Designing a minibinder against a PemK/MazF family toxin

The target is a type II toxin-antitoxin system PemK/MazF family toxin from Pannonibacter.

Target sequence: MAIKYPVKIKAAPKVGSLYWCSLHPEEHIHIPEFWKKRPVVIISRKNTLHGKVMILPITTDQDNENYENSIELSQGASDKINGKRCWVVCDHVMTVATSRLDFIHAKLPRLETAELAPILELMHSLLAGWC

Starting binder sequence: SSEELRREFLRLLRELAAVANGSGGAQFVDFIEMMFFDFFADEEYHEEEGDGEEGDGDDDDDMKFFIELMKYWLERFRSH

Modelled complex:
């Protein structure tokens, strides 16, 4: 039975903004899918407060250090979360309900354009000439 | 003003397309043009497409953000 959850955020998500996202619990995923609550970056335009958004997950799993489809965030960007080394996993595009999002901090962090641009380039390159 | 920002974005995108054609980035520029197709599609009488959102100027920060992205890509392709 599907449940409509309340939206915790107060405005439509903007491209490049960072949120906590409540993914599926561990017992409901298949490795290497991501699970638990983790940071995400918004990559879709024209979002609405009560809709869906496209995201890329962020992980601290050090296996990503040499993974070609992940991009390590700068220290400045990781400080906007919790300061730990972390990677945006560019081949793990997801669409989620905005009710899964929550604020990371009282002031909403957003990636700098110089940080976001290569993430969008890598994600696009994985679409293999579609469109 | 959002009209000025939109025109600056379109000017930068046209410039990016010209530079990328000479440097091998044409497919990426095509993707960007598709993502922002709504900025090119002027309707004769369209003003604000019933967005229902109360915030005035809420898109200006997004347009400035997108303009900075365009500038980043423009510099990247010009630097060979």
């Amino acid at each position: 039975m599907a449940i409509k959850y309340p939206v915790k955020i107060k405005a439509a998500p903007k491209v490049g903004s960072l949120y906590w996202c409540s993914l599926h619990p561990e017992e409901h995923i298949h490795i290497p899918e991501f699970w638990k609550k983790r940071p995400v970056v918004i990559i879709s335009r024209k979002n609405t407060l009560h809709g869906k958004v496209m995201i890329l997950p962020i992980t601290t799993d050090q296996d990503n250090e040499n993974y070609e489809n992940s991009i390590e965030l700068s220290q400045g960007a990781s400080d906007k979360i919790n300061g730990k080394r972390c990677w945006v996993v560019c081949d793990h595009v997801m669409t989620v309900a905005t009710s899964r999002l929550d604020f990371i901090h009282a002031k909403l962090p957003r990636l700098e354009t110089a940080e976001l641009a290569p993430i969008l380039e890598l994600m696009h390159s994985l679409l293999a000439g579609w469109c | 003003s959002s009209e000025e920002l939109r025109r600056e974005f379109l000017r930068l995108l046209r410039e990016l397309a010209a530079v990328a054609n000479g440097s091998g980035g044409a497919q990426f520029v095509d993707f960007i043009e598709m993502m922002f197709f709504d900025f090119f599609a002027d309707e004769e009488y369209h003003e604000e497409e019933g967005d229902g959102e109360e915030g005035d100027g809420d898109d200006d920060d997004d347009m400035k953000f997108f303009i900075e992205l365009m500038k980043y890509w423009l510099e990247r392709f010009r630097s060979h």

All structures and outcomes here come from computation rather than experiment.

Problem: The starting design is the first incumbent, the best design so far. Leu69, in its third helix, rests against the target's Thr113 and Ala117. What does Leu69 to Glu do?

Solution: It is predicted to diminish binding. The mutant has no reliable docked arrangement, probably because a charged group is costly to bury against these small, uncharged residues.

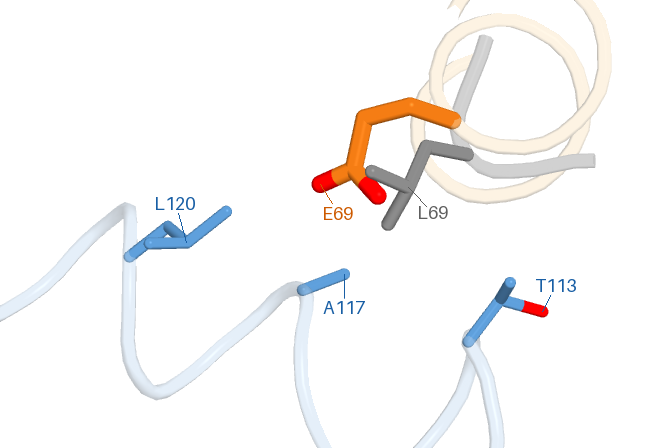
Leu69 to Glu, overlaid on the incumbent's pose near Thr113, Ala117 and Leu120, with the old side chain gray, the new one orange and the target's residues blue. Dashes in these pictures mark polar contacts in a single prediction; only those that persist from model to model count as bonds in the text.

Problem: Phe39, in the binder's second helix, lies against the target's Arg45. How does Phe39 to Val fare?

Solution: Predicted binding is about the same, and the incumbent stays. Valine only grazes Arg45, while the binder's Asp62 gains a salt bridge to the target's Lys14. This ring seems dispensable.

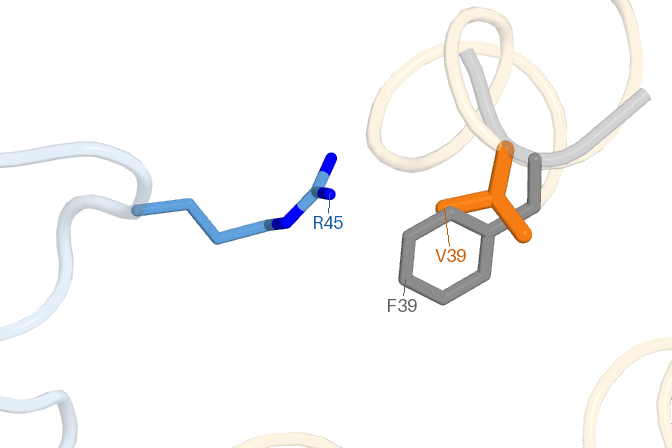
Phe39 to Val beside the target's Arg45.

Problem: In the same binder helix, Phe31 leans on the target's His124. What follows from Phe31 to Gln?

Solution: The result is a predicted loss, with the binder's placement uncertain. A flexible, polar amide is probably a poor substitute for a broad ring against histidine.

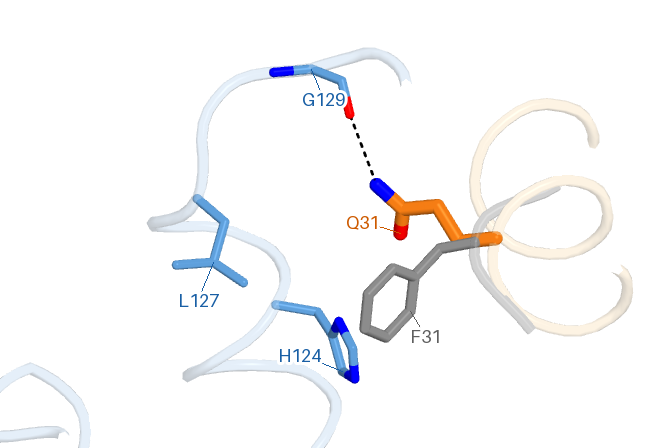
Phe31 to Gln with the target's His124, Leu127 and Gly129.

Problem: Asp62, in the binder's third helix, touches the target's Lys14 and forms a salt bridge with its Arg110. What is the effect of Asp62 to Thr?

Solution: This substitution is predicted to diminish binding, and no convincing complex emerges. Threonine lacks the negative charge that likely suits these basic neighbours.

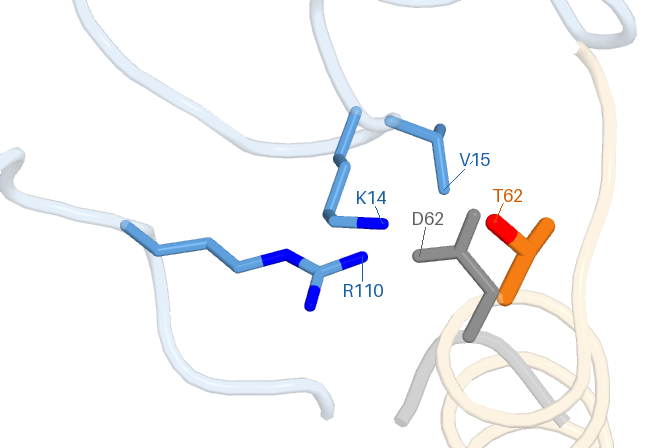
Asp62 to Thr with the target's Lys14, Val15 and Arg110.

Problem: With the incumbent's aspartate still facing the target's Lys14 and Arg110, what about Asp62 to Gly?

Solution: Again there is a predicted loss and no dependable placement. Glycine may loosen the helix, but the missing charge is the simplest explanation for both mutants.

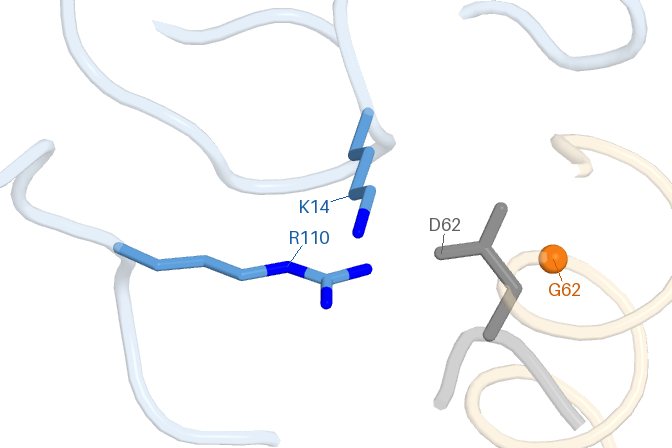
Asp62 to Gly with the target's Lys14 and Arg110.

Problem: Phe65, a turn further along the binder, sits among the target's Val15, Arg110, Thr113 and Leu116. What does Phe65 to Leu do?

Solution: Binding is predicted to diminish, and the docking becomes uncertain. Leucine is hydrophobic too, but it may lack the reach and flat face to fill this site.

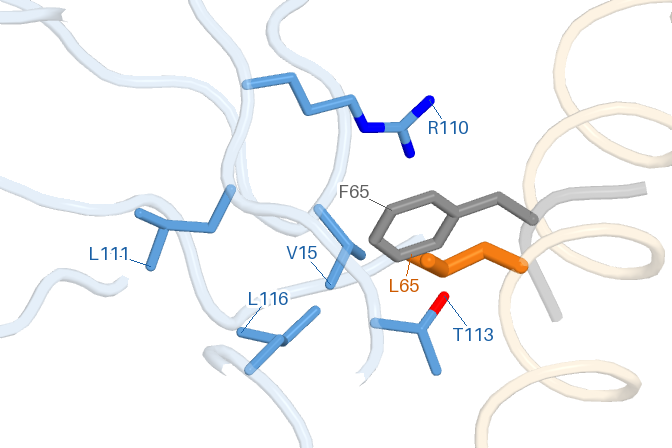
Phe65 to Leu among the target's Val15, Arg110, Leu111, Thr113 and Leu116.

Problem: At that same site among the target's Val15, Arg110, Thr113 and Leu116, what does Phe65 to Tyr do?

Solution: It is predicted to boost binding, and this mutant becomes the incumbent. Tyrosine keeps the ring's contacts and adds a hydrogen bond to the backbone of the target's Leu111. The site appears to favor an aromatic ring, with a polar partner available for a hydroxyl at its tip.

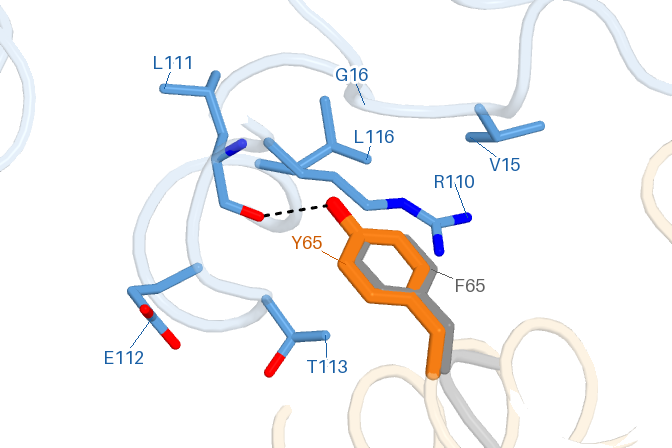
Phe65 to Tyr with the target's Val15, Arg110, Leu111, Thr113, Leu116 and their neighbours.

Problem: Back in the binder's second helix, Phe36 presses against the target's Arg45. How does Phe36 to Leu compare?

Solution: It brings a predicted loss. Leucine still touches Arg45, and the binder's Asp58 even gains a salt bridge to the target's Lys14, so the contacts alone do not explain it. Perhaps arginine's flat, charged end prefers an aromatic face.

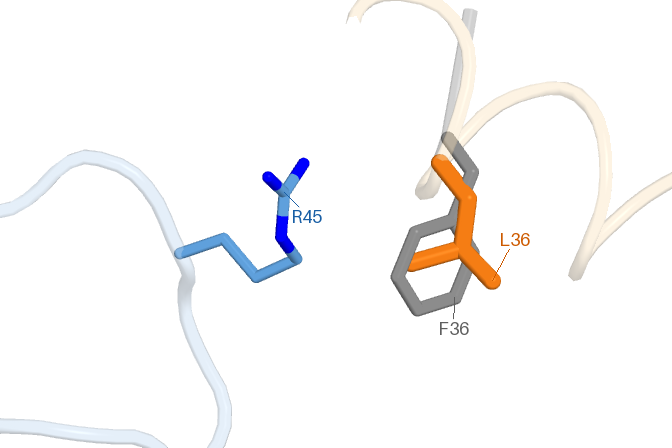
Phe36 to Leu beside the target's Arg45.

Problem: The binder's Asp38 forms salt bridges with the target's Arg45 and Lys46, its Glu68 touches Thr113, and its Trp73 covers Ala117 and Leu120. What happens with Asp38 to Gln, Glu68 to Gln and Trp73 to Asn together?

Solution: The predicted loss is large, and the mutant finds no trustworthy fit. Giving up the salt bridges or the bulky hydrophobic cover could each be costly, but the effects cannot be separated.

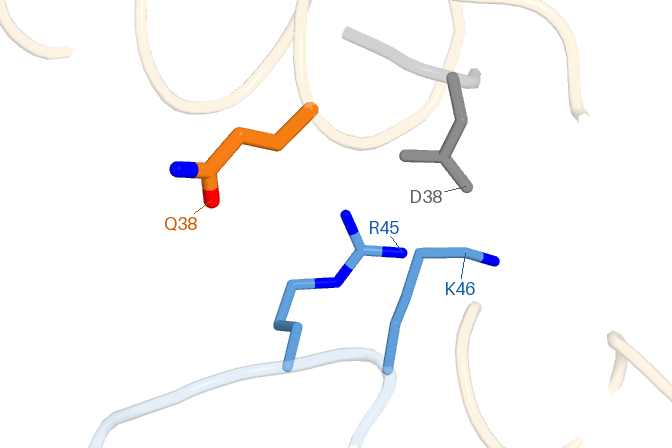
Asp38 to Gln, overlaid on the incumbent's pose near the target's Arg45 and Lys46.

Problem: Another mutant combines Phe36 to Pro, Asp38 to Lys and Glu68 to Pro. The old residues meet the target at Arg45, at Arg45 and Lys46, and at Thr113, respectively. What is the result?

Solution: The combination is predicted to diminish binding sharply, leaving the complex poorly defined. Prolines may disrupt both helices, and lysine brings a positive charge toward a positive loop. No single substitution can be assigned the blame.

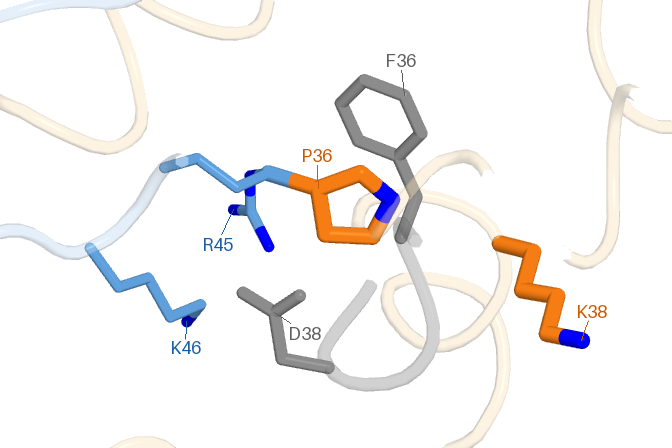
Phe36 to Pro and Asp38 to Lys near the target's Arg45 and Lys46.

Problem: The incumbent still holds Phe36 against the target's Arg45. What does Phe36 to Asn do on its own?

Solution: A large predicted loss follows, with no reliable docking. Leucine cost less, which suggests that hydrophobic bulk helps here and an aromatic ring helps more.

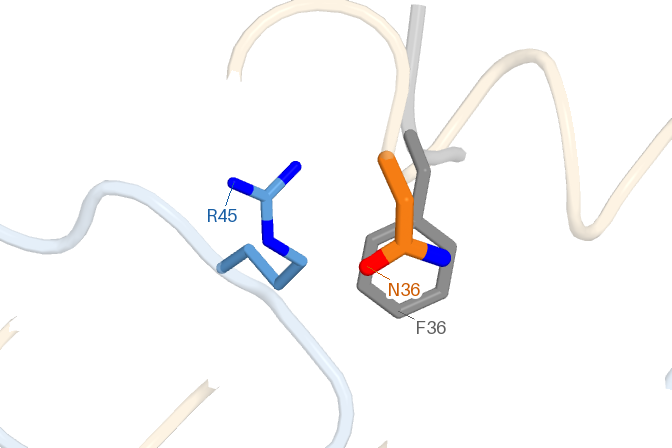
Phe36 to Asn beside the target's Arg45.

Problem: Tyr72, in the binder's third helix, lies over the target's Ala114, Ala117 and Pro118. How does Tyr72 to Thr fare?

Solution: It is predicted to boost binding greatly and gives a new incumbent. Threonine touches Ala117 and hydrogen bonds to the target's Thr113. Farther away, the binder's Gln27 gains contacts with the target's His124 and Trp130, and its Phe31 reaches Met123. Removing the bulky ring may let the whole binder settle closer.

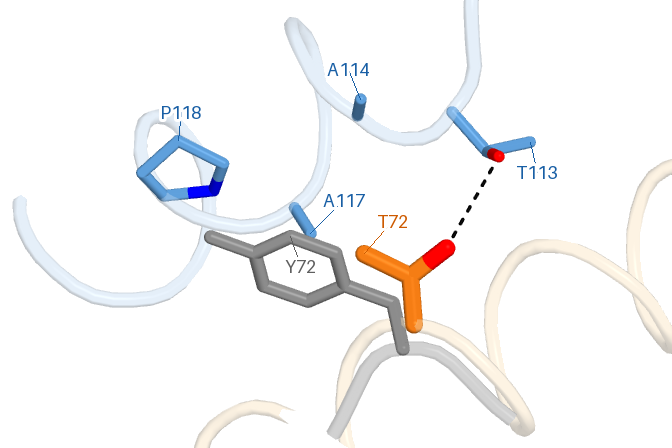
Tyr72 to Thr with the target's Thr113, Ala114, Ala117 and Pro118.

Problem: The binder's Gly24 has no lasting contact with the target. Its Gln27 touches Trp130 and makes backbone hydrogen bonds with His124, Gly129 and Trp130, while its Asp62 pairs with Lys14 and Arg110. What comes of Gly24 to Lys, Gln27 to Ser and Asp62 to Glu together?

Solution: There is a predicted gain, and all three are carried into the new incumbent. Lys24 and the neighbouring Ser23 now lie against the target's Trp130, and Ser27 hydrogen bonds to His124 and Trp130. Glu62 keeps its predecessor's salt bridges, though the binder's Asp59 loses its link to Lys14. Fuller enclosure of Trp130 is a plausible reason, but no substitution is tested alone.

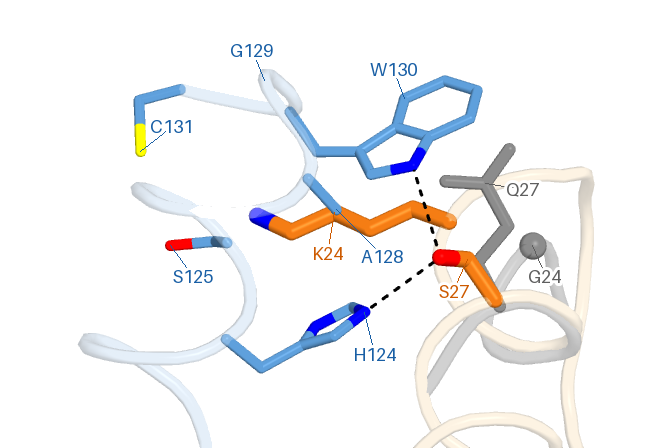
Gly24 to Lys and Gln27 to Ser near the target's His124, Gly129, Trp130 and their neighbours.

Problem: The binder's Leu69 now contacts the target's Thr113, Leu116 and Ala117. What does Leu69 to Met do?

Solution: Predicted binding diminishes steeply. Methionine keeps those contacts and reaches the target's Leu120. However, the binder's Ser23 and Lys24 leave Trp130 and Ser27 loses its hydrogen bond there, although Met34 gains contact with that ring and Asp61 forms new salt bridges. The longer side chain may shift the binder, so that an extra local contact costs a better fit elsewhere.

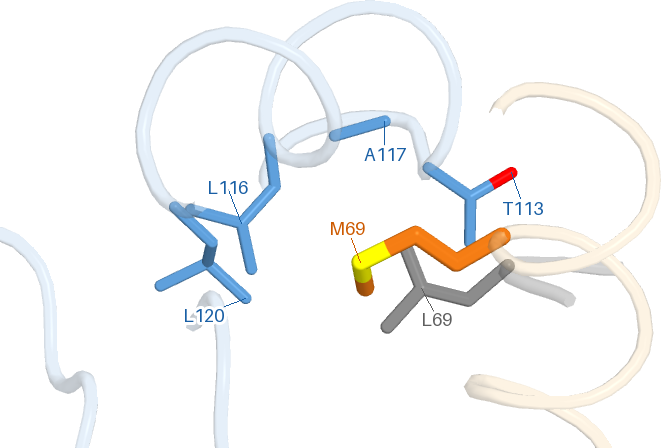
Leu69 to Met with the target's Thr113, Leu116, Ala117 and Leu120.

Problem: Next door, the binder's Glu68 rests on the target's Thr113. What is the effect of Glu68 to Ser?

Solution: Predicted binding is essentially unchanged, so the incumbent stays. Ser68 hydrogen bonds to Thr113 while the binder's Thr72 stops doing so, apparently an even trade.

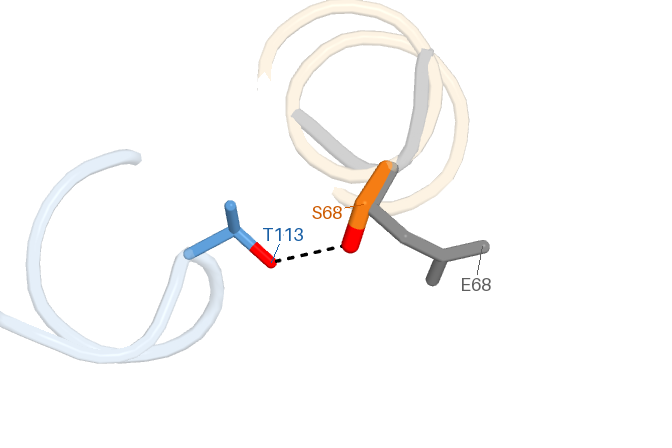
Glu68 to Ser beside the target's Thr113.

Problem: Ala17, in the binder's first helix, makes no steady contact with the target. Its Phe39 now only brushes Arg45, and its Leu69 meets Thr113, Leu116 and Ala117. How do Ala17 to Ser, Phe39 to Val and Leu69 to Met fare together?

Solution: They give a large predicted loss. Ser17 and Val39 contribute little contact, Met69 again reaches the target's Leu120, and the binder's Ser23 again leaves Trp130. Methionine is the likely cause, since it produces a large predicted loss alone, whereas Val39 was neutral in an earlier background.

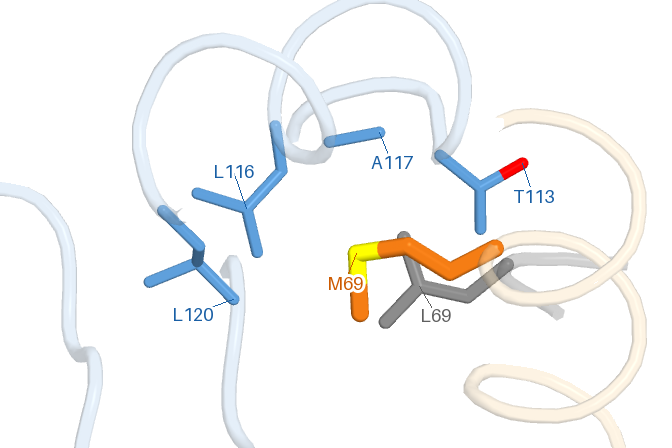
Leu69 to Met, within the combined mutant, near the target's Thr113, Leu116, Ala117 and Leu120.

The best design overall carries Gly24 to Lys, Gln27 to Ser, Asp62 to Glu, Phe65 to Tyr and Tyr72 to Thr. It shows a large predicted gain over the start, with a confidently modelled interface.

Final binder sequence: SSEELRREFLRLLRELAAVANGSKGASFVDFIEMMFFDFFADEEYHEEEGDGEEGDGDDDDEMKYFIELMKTWLERFRSH

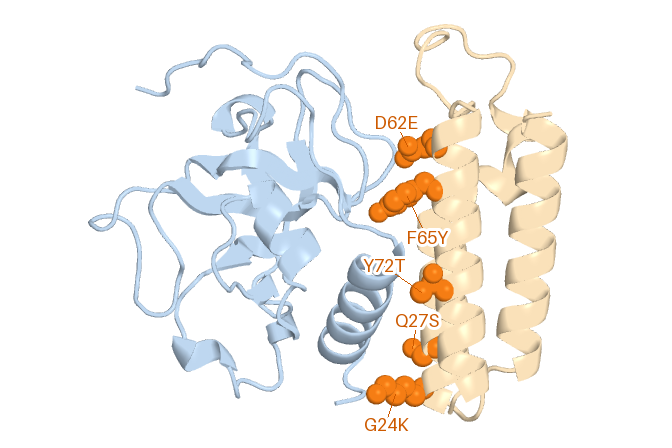
The final complex, with the target pale blue, the binder pale orange and the side chains that differ from the start as orange spheres.

Along the target's helix beginning at Thr113, the predictions favor closely fitted side chains on the binder: leucine at 69, a small threonine at 72, and a tyrosine at 65 that also reaches the backbone of Leu111. The binder's Trp73 and Arg76 continue this surface toward Leu120 and Glu121, though neither is tested alone. Further on, the predictions favor the binder's Phe31 against His124 and, as a set with Glu62, Lys24 and Ser27 around Trp130.

At the target's basic loops, they favor an acid at binder position 62 for Lys14 and Arg110, and an aromatic ring at 36 for Arg45. The binder's Asp38 pairs with Arg45 and Lys46, but is changed only in combinations. Positions 39 and 68 tolerate valine and serine, respectively. The predictions argue against replacing the rings at 31, 36 or 65 with nonaromatic side chains, removing the charge at 62, placing glutamate or methionine at 69, or keeping a bulky tyrosine at 72.